# Nanobody design against FtsB

The target is cell division protein FtsB from Actinoplanes.

Target sequence: MGAEPDQLELDQKIADLEAQVQGLRSRIGERADGPTDAAEASLLLTEIAEQEAILAALTARRDEIKERPVR

Starting nanobody, numbered sequentially like the target: QVQLQESGGGLVQAGGSLRLSCAASGSFIDLLTMGWYRQAPGKEREFVATISSRGNTNYADSVKGRFTISRDNAKNTVYLQMNSLKPEDTAVYYCAVGYSFLARSPSSFEYWGQGTQVTVSS

Folding the sequences together gives this model.
């Protein structure tokens, strides 16, 4: 693979976080493994929103790195 | 590539206060959750508190109402204000960085500091 060292690290973190977010989203729909009450559901939704924001920011910074040479 | 340096530990009498700091440097640190864990002799590393980059917090039940986590994103520094300290709070306190503010397992965190000792005397 021809990715720069920072870009490779960033790609790996993005993939890991995508898997984590998908796992959290799946819990919302689960009967057995999902939230047990409204307060737990609210915390899980907040966590999903936080991780989606991180994912979006990492993706944007990956795009910035592609526009600038890595030193 | 993330580096973490804790400070602010020390010896304090029960009922006293301390403020821990952790300065972070490295790629993407401003996007990540920062937190504190602690480890007393002979015990496993225990979750204390986390704060997301957006300010969402989570606390261990044993410290709620006594400890406050905060962060200064301009300085990439997380703080732990510890009030009403008890001998049970004696431990090495570690700064940690990861993705989740809700997860309590140490395995959810990728980067760790060297730790700072807090000793609370009776």
């Amino acid at each position: 693979m021809g990715a720069e060292p920072d870009q490779l690290e960033l790609d790996q973190k993005i993939a890991d976080l995508e898997a984590q977010v998908q796992g959290l989203r799946s819990r919302i729909g689960e009967r057995a493994d999902g939230p047990t009450d409204a307060a737990e559901a609210s915390l899980l939704l907040t966590e999903i929103a936080e991780q989606e924001a991180i994912l979006a920011a990492l993706t944007a910074r990956r795009d910035e790195i592609k526009e600038r040479p890595v030193r | 590539q993330v580096q973490l340096q804790e400070s602010g530990g020390g010896l304090v009498q029960a009922g006293g206060s301390l403020r821990l700091s952790c300065a972070a440097s490295g790629s993407f640190i401003d996007l990540l959750t920062m937190g504190w864990y602690r480890q007393a002799p002979g015990k496993e590393r225990e979750f204390v508190a986390t704060i997301s980059s957006r300010g969402n917090t989570n606390y261990a039940d044993s410290v709620k109402g006594r400890f406050t986590i905060s962060r200064d994103n301009a300085k990439n520094t997380v703080y732990l204000q510890m009030n009403s300290l008890k001998p049970e709070d004696t431990a090495v306190y570690y700064c940690a960085v990861g993705y989740s503010f809700l997860a309590r397992s140490p395995s959810s965190f990728e980067y760790w500091g060297q730790g700072t000792q807090v000793t609370v005397s009776s």

All structures and effects described here come from computation, with none measured by experiment.

## Trial 1

Q: With the starting nanobody as the reference, what do Phe28Leu and Phe101His do together?

A: The pair underperforms in silico. In the reference, Phe28 in CDR1 rests against the target's Leu10, Leu58 and Arg61, while Phe101 in CDR3 lies along its Thr46, Glu47 and Glu50 and hydrogen-bonds to Glu47 through the backbone. The variant cannot be placed reliably, so its contacts are unknown. Losing broad, nonpolar rings may matter, but neither change can be blamed individually.

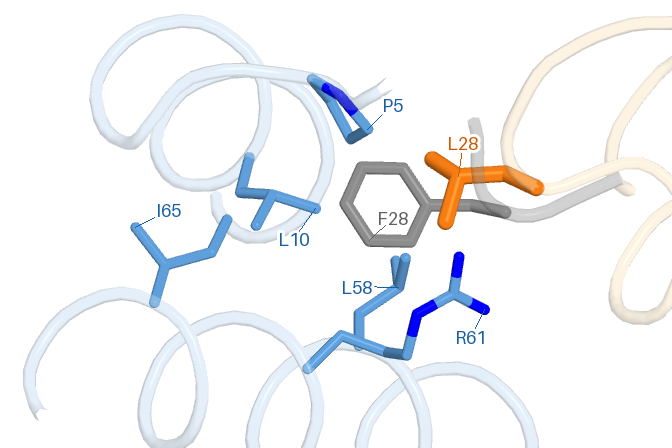
Phe28Leu near the target's Leu10, Leu58 and Arg61, with the old side chain gray, the new one orange and target residues blue. In every panel, a dashed line is a polar contact in that particular model; the description keeps to bonds found in a majority of the models.

## Trial 2

Q: What happens with Ser53Arg in CDR2?

A: This change is predicted to stabilize the complex and enters the reference. Neither serine nor arginine touches the target consistently, so contacts do not explain the gain. A positive charge might suit the acidic target surface facing this loop.

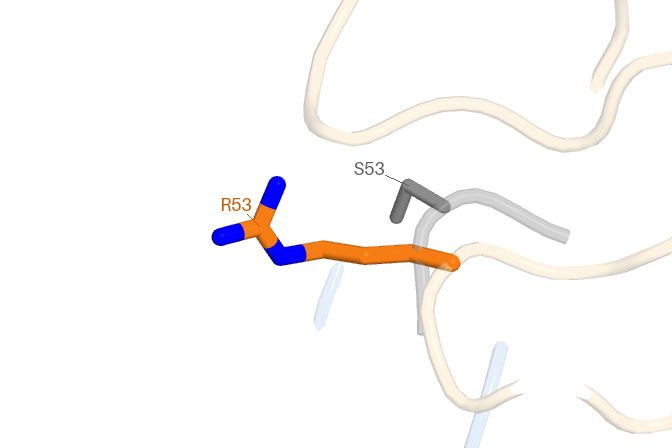
Ser53Arg, with no target residue near enough to draw.

## Trial 3

Q: How does the neighboring change Arg54Leu fare?

A: It is predicted to destabilize the complex, and Arg54 stays. Both side chains lean against the target's Glu50, so the contact itself survives. Shorter, branched leucine may fit this polar surface less comfortably than a long, flexible chain.

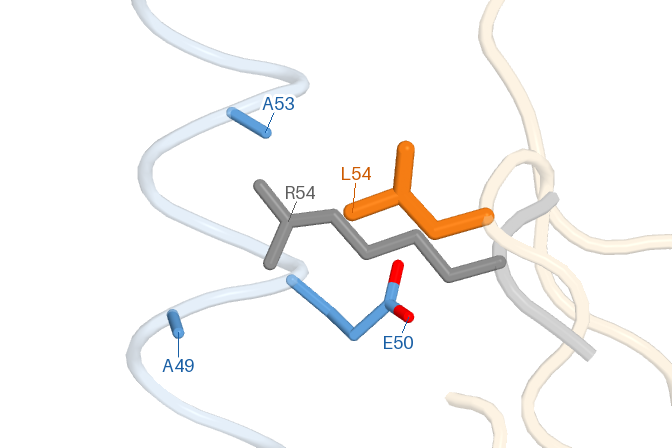
Arg54Leu beside the target's Ala49, Glu50 and Ala53.

## Trial 4

Q: What comes of combining Tyr99Phe and Phe109Trp in CDR3?

A: The combination outperforms the reference in silico, and both changes are kept. Tyr99 touches the target's Leu17 and Ile54; Phe99 does too, and also reaches Lys13. Position 109 has no consistent target contact with either ring.

Elsewhere, binder Arg53 now meets the target's Ala57, and Arg54 shifts from Glu50 to Ala53. Binder Ser100 moves its hydrogen bond from Glu47 to Gln51, and Phe101 stops resting against Glu47. Removing a hydroxyl plausibly suits the hydrophobic patch around position 99, but the credit belongs to the pair.

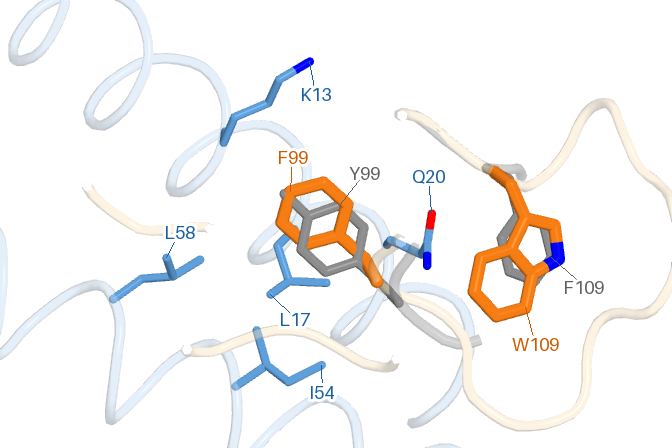
Tyr99Phe and Phe109Trp, shown with the target's Lys13, Leu17, Gln20, Ile54 and Leu58.

## Trial 5

Q: What is the effect of Gly98Val in CDR3?

A: The variant underperforms by a wide margin in silico and is discarded. Gly98 only grazes the target's Ile54, and with valine no dependable binding arrangement emerges. Glycine may permit a backbone shape or a tight fit that a branched side chain disrupts.

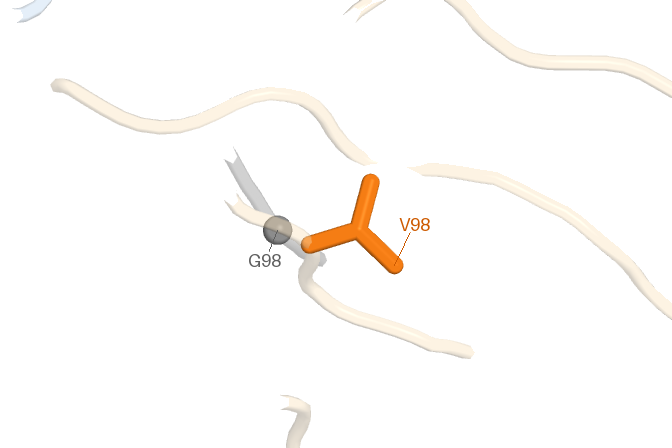
Gly98Val, with no target residue within drawing range.

## Trial 6

Q: How does the complex respond to Asp30Gly in CDR1?

A: The change is predicted to stabilize it and is carried forward. Asp30 forms a salt bridge with the target's Arg61, which glycine gives up without making a lasting contact of its own. However, binder Leu32 now reaches the target's Leu58, and binder Ser100 returns its hydrogen bond from Gln51 to Glu47. Glycine may let the loop settle into hydrophobic contact worth more than the salt bridge.

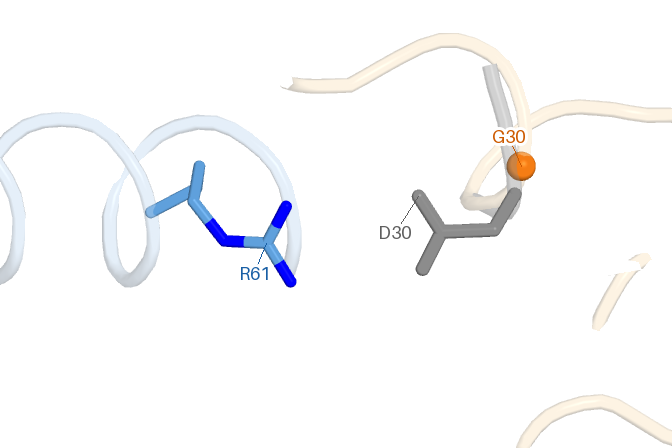
Asp30Gly next to the target's Arg61.

## Trial 7

Q: What follows from Leu32Tyr in CDR1?

A: Strong destabilization of the complex is predicted, so Leu32 remains. Leucine sits against the target's Leu58, whereas tyrosine merely brushes its Lys13. Binder Ser27 and Leu31 also lose their hold on the target's Arg61, and binder Phe101 separates from Glu50. The larger, more polar ring probably fits poorly and disturbs the wider interface.

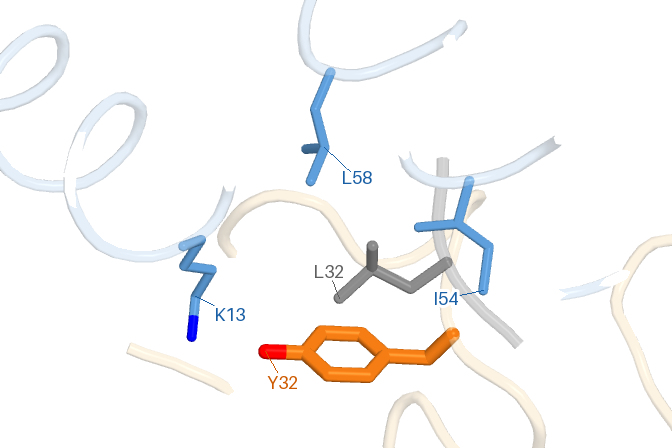
Leu32Tyr near the target's Lys13, Ile54 and Leu58.

## Trial 8

Q: What about Leu32Trp together with Ser52Arg?

A: In silico, this pair badly underperforms and is dropped. It replaces the leucine touching the target's Leu58 and the small CDR2 serine that nestles against and hydrogen-bonds to its Glu50. The variant's position on the target is too uncertain to assign contacts. Both replacements add bulk, so crowding is plausible at either site, even though arginine could in principle pair with glutamate.

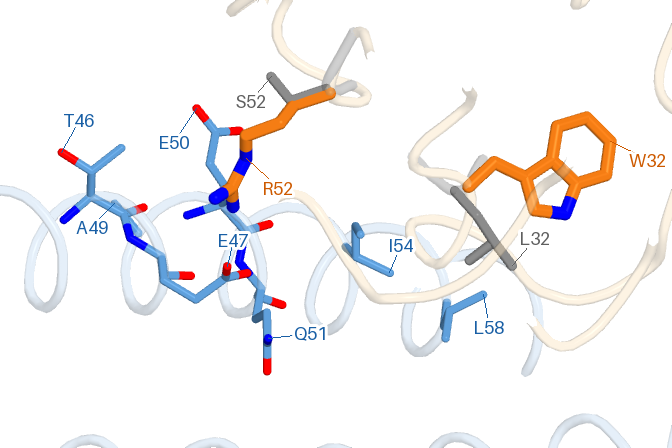
Leu32Trp and Ser52Arg laid onto the reference pose, with target residues including Glu50, Ile54 and Leu58.

## Trial 9

Q: How does Phe28Ile compare with the reference?

A: It underperforms in silico, leaving Phe28 in place. The ring now spans the target's Glu9, Leu10, Lys13 and Leu58, but isoleucine retains only Lys13 and Leu58. Binder Leu32 also loses touch with Leu58. Hydrophobicity alone seems insufficient here, where a broad ring can bridge helical surfaces.

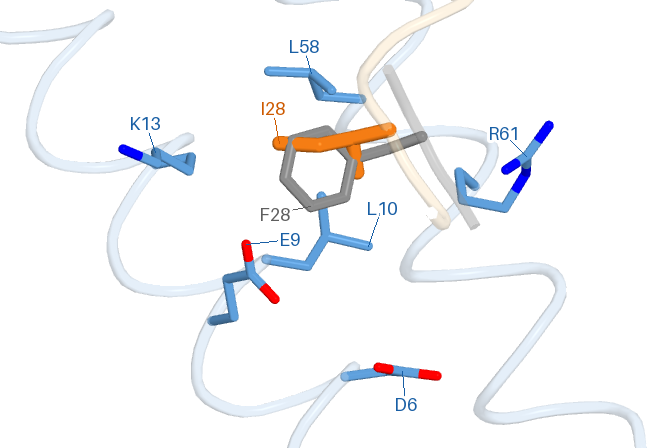
Phe28Ile among the target's Glu9, Leu10, Lys13 and Leu58.

## Trial 10

Q: What does Ser27Asp do in CDR1?

A: The change is predicted to destabilize the complex and is not kept. Ser27 hydrogen-bonds through its backbone to the target's Arg61, and aspartate replaces that with a salt bridge. The charge pair may not repay the cost of displacing water, or of bringing an acid near the target's Asp6. As at position 30, the predictions favor the design without an aspartate paired to Arg61.

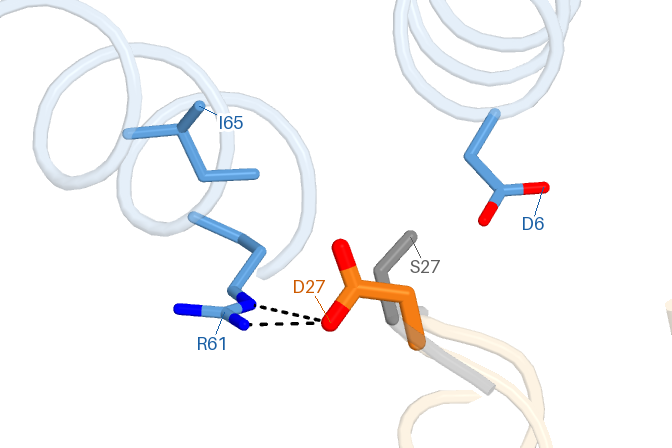
Ser27Asp with the target's Asp6, Arg61 and Ile65.

## Trial 11

Q: How do Leu31Phe and Phe99Leu perform together?

A: They are predicted to destabilize the complex severely, and the reference stands. In CDR1, Phe31 touches the target's Ala57, Leu58 and Arg61, just as leucine does. Leu99 keeps the target's Lys13 and Leu17 but trades hydrophobic Ile54 for polar Gln20. Binder Tyr111 gains a hydrogen bond to Lys13, while Ser27 loses its bond to Arg61. Crowding at 31 or poorer coverage at 99 could be responsible; this trial cannot separate them.

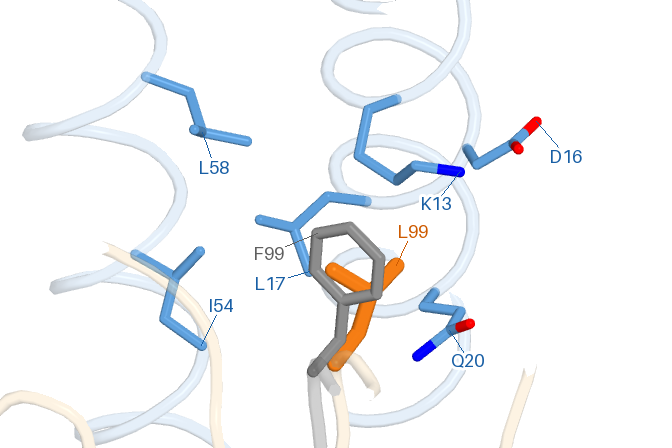
Phe99Leu near the target's Lys13, Leu17, Gln20 and Ile54.

## Trial 12

Q: What results from Arg54Lys?

A: The variant roughly ties with the reference in silico, so arginine is retained. Arg54 touches the target's Ala53, and lysine touches both Ala53 and Glu50. The two long, positively charged side chains appear interchangeable, with no evident reward for the added contact.

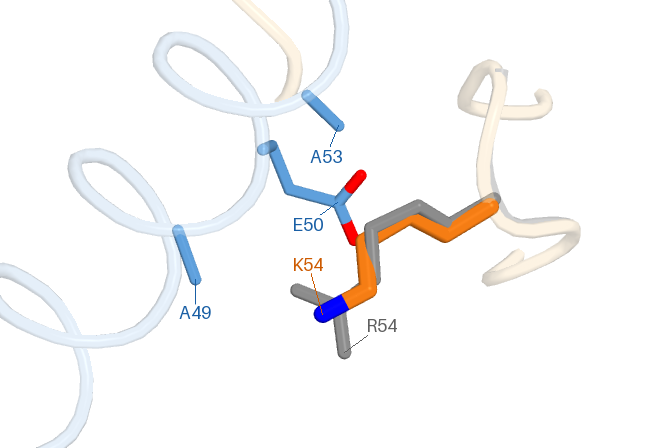
Arg54Lys alongside the target's Ala49, Glu50 and Ala53.

## Trial 13

Q: What happens when Ser52Tyr accompanies Leu102Asn?

A: A large destabilization of the complex is predicted, and neither change is adopted. Ser52 hydrogen-bonds to the target's Glu50. Leu102 in CDR3 covers the target's Leu43 and Glu47, bonding to the latter through its backbone. No trustworthy placement is found for the variant. Tyrosine may crowd Glu50, and polar asparagine may be a poor partner for Leu43, but their separate effects are unknown.

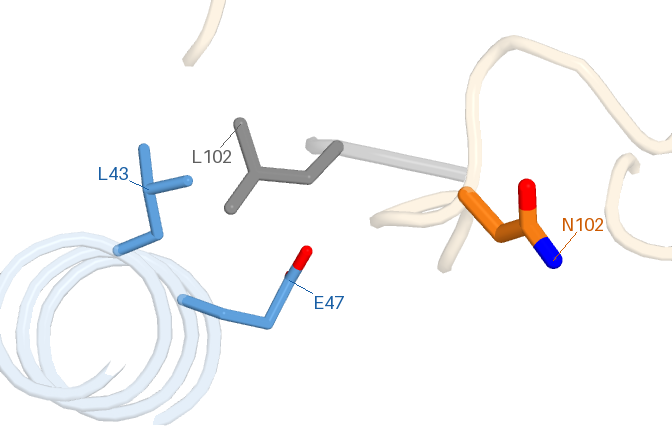
Leu102Asn laid onto the reference pose, beside the target's Leu43 and Glu47.

## Trial 14

Q: How does Arg54Met fare?

A: Predicted stability is essentially unchanged, and the reference keeps Arg54. Methionine preserves contact with the target's Ala53 and adds Glu50, while binder Phe101 loses the target's Thr46. Since neutral methionine does about as well as arginine and lysine, charge seems dispensable here. Their shared length and flexibility may explain why leucine fell short, although it was tested on an earlier reference.

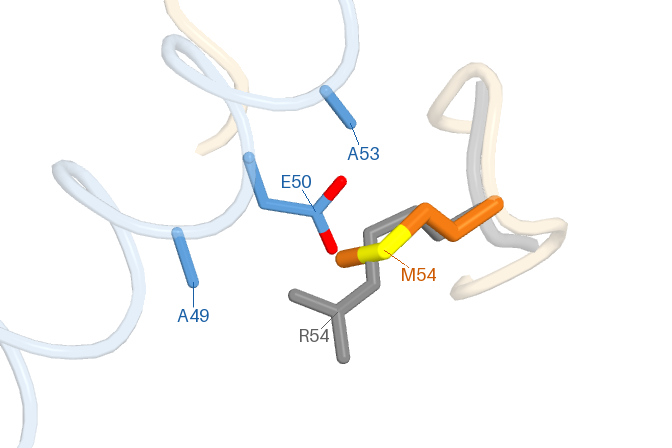
Arg54Met by the target's Ala49, Glu50 and Ala53.

## Trial 15

Q: What does Phe28Ile do when paired with Asn56His in CDR2?

A: The pair underperforms heavily in silico and is set aside. Ile28 again misses the target's Glu9 and Leu10. His56 keeps asparagine's hydrogen bond to the target's Glu50 and also touches Thr46. Yet binder Leu31 loses Leu58 and Arg61, and Leu32 loses Leu58. The setback exceeds that of Phe28Ile alone, suggesting that histidine adds a cost in this combination, perhaps by shifting the nanobody.

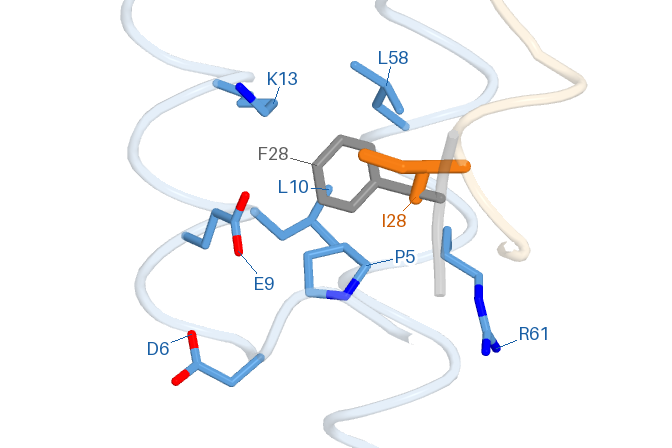
Phe28Ile with target residues including Glu9, Leu10, Lys13 and Leu58.

## Trial 16

Q: What is the effect of Leu31Phe by itself?

A: It is predicted to destabilize the complex greatly, so Leu31 stays. Phenylalanine keeps the target's Ala57, Leu58 and Arg61 as partners, but other contacts suffer. Binder Ser27 loses its backbone bond to Arg61, Leu32 leaves Leu58, and Tyr111 loses a hydrogen bond to the target's Glu9. The ring probably wedges the surfaces apart. This change could account for trial 11, leaving the effect of Phe99Leu unresolved.

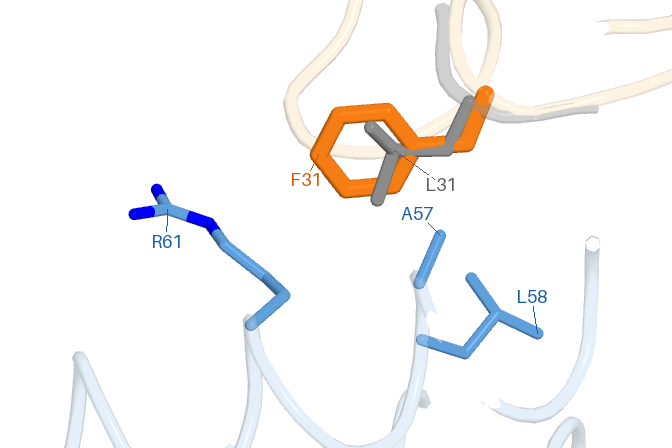
Leu31Phe against the target's Ala57, Leu58 and Arg61.

## The resulting design

The best design is the reference from trial 6, carrying Asp30Gly, Ser53Arg, Tyr99Phe and Phe109Trp. It far outperforms the starting nanobody in silico, with moderate confidence in the modelled interface.

Final sequence: QVQLQESGGGLVQAGGSLRLSCAASGSFIGLLTMGWYRQAPGKEREFVATISRRGNTNYADSVKGRFTISRDNAKNTVYLQMNSLKPEDTAVYYCAVGFSFLARSPSSWEYWGQGTQVTVSS

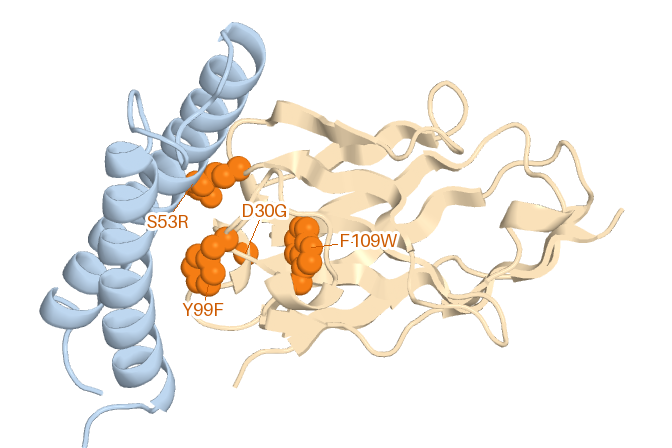
The whole final complex, with the target pale blue, the binder pale orange and side chains that differ from the start as orange spheres.

## What this target wants from a binder

The predictions favor closely fitted hydrophobic side chains on the target's helices. These are a broad ring at binder position 28 over the target's Leu10 and Leu58, and leucines at 31 and 32 against its Leu58. Binder Phe99 covers the target's Leu17 and Ile54, and Leu102 covers its Leu43, though neither was changed alone.

At the target's Glu47 and Glu50, the favored design keeps small hydrogen-bonding residues (Ser52, Asn56 and Ser100), the ring of Phe101, and backbone bonds from positions 101 and 102. Binder Glu110 and Tyr111 pair with the target's Lys13 and Glu9, respectively, but remain untested. The predictions also prefer glycine at binder positions 30 and 98, arginine at 53, and a long, flexible side chain at 54.

They disfavor aromatic bulk at 31 or 32, a smaller side chain at 28, valine at 98, and aspartates paired with the target's Arg61. Large residues at 52 are suspect, though tested only in combinations. Overall, preserving the fit of neighboring residues appears to matter more than adding a contact.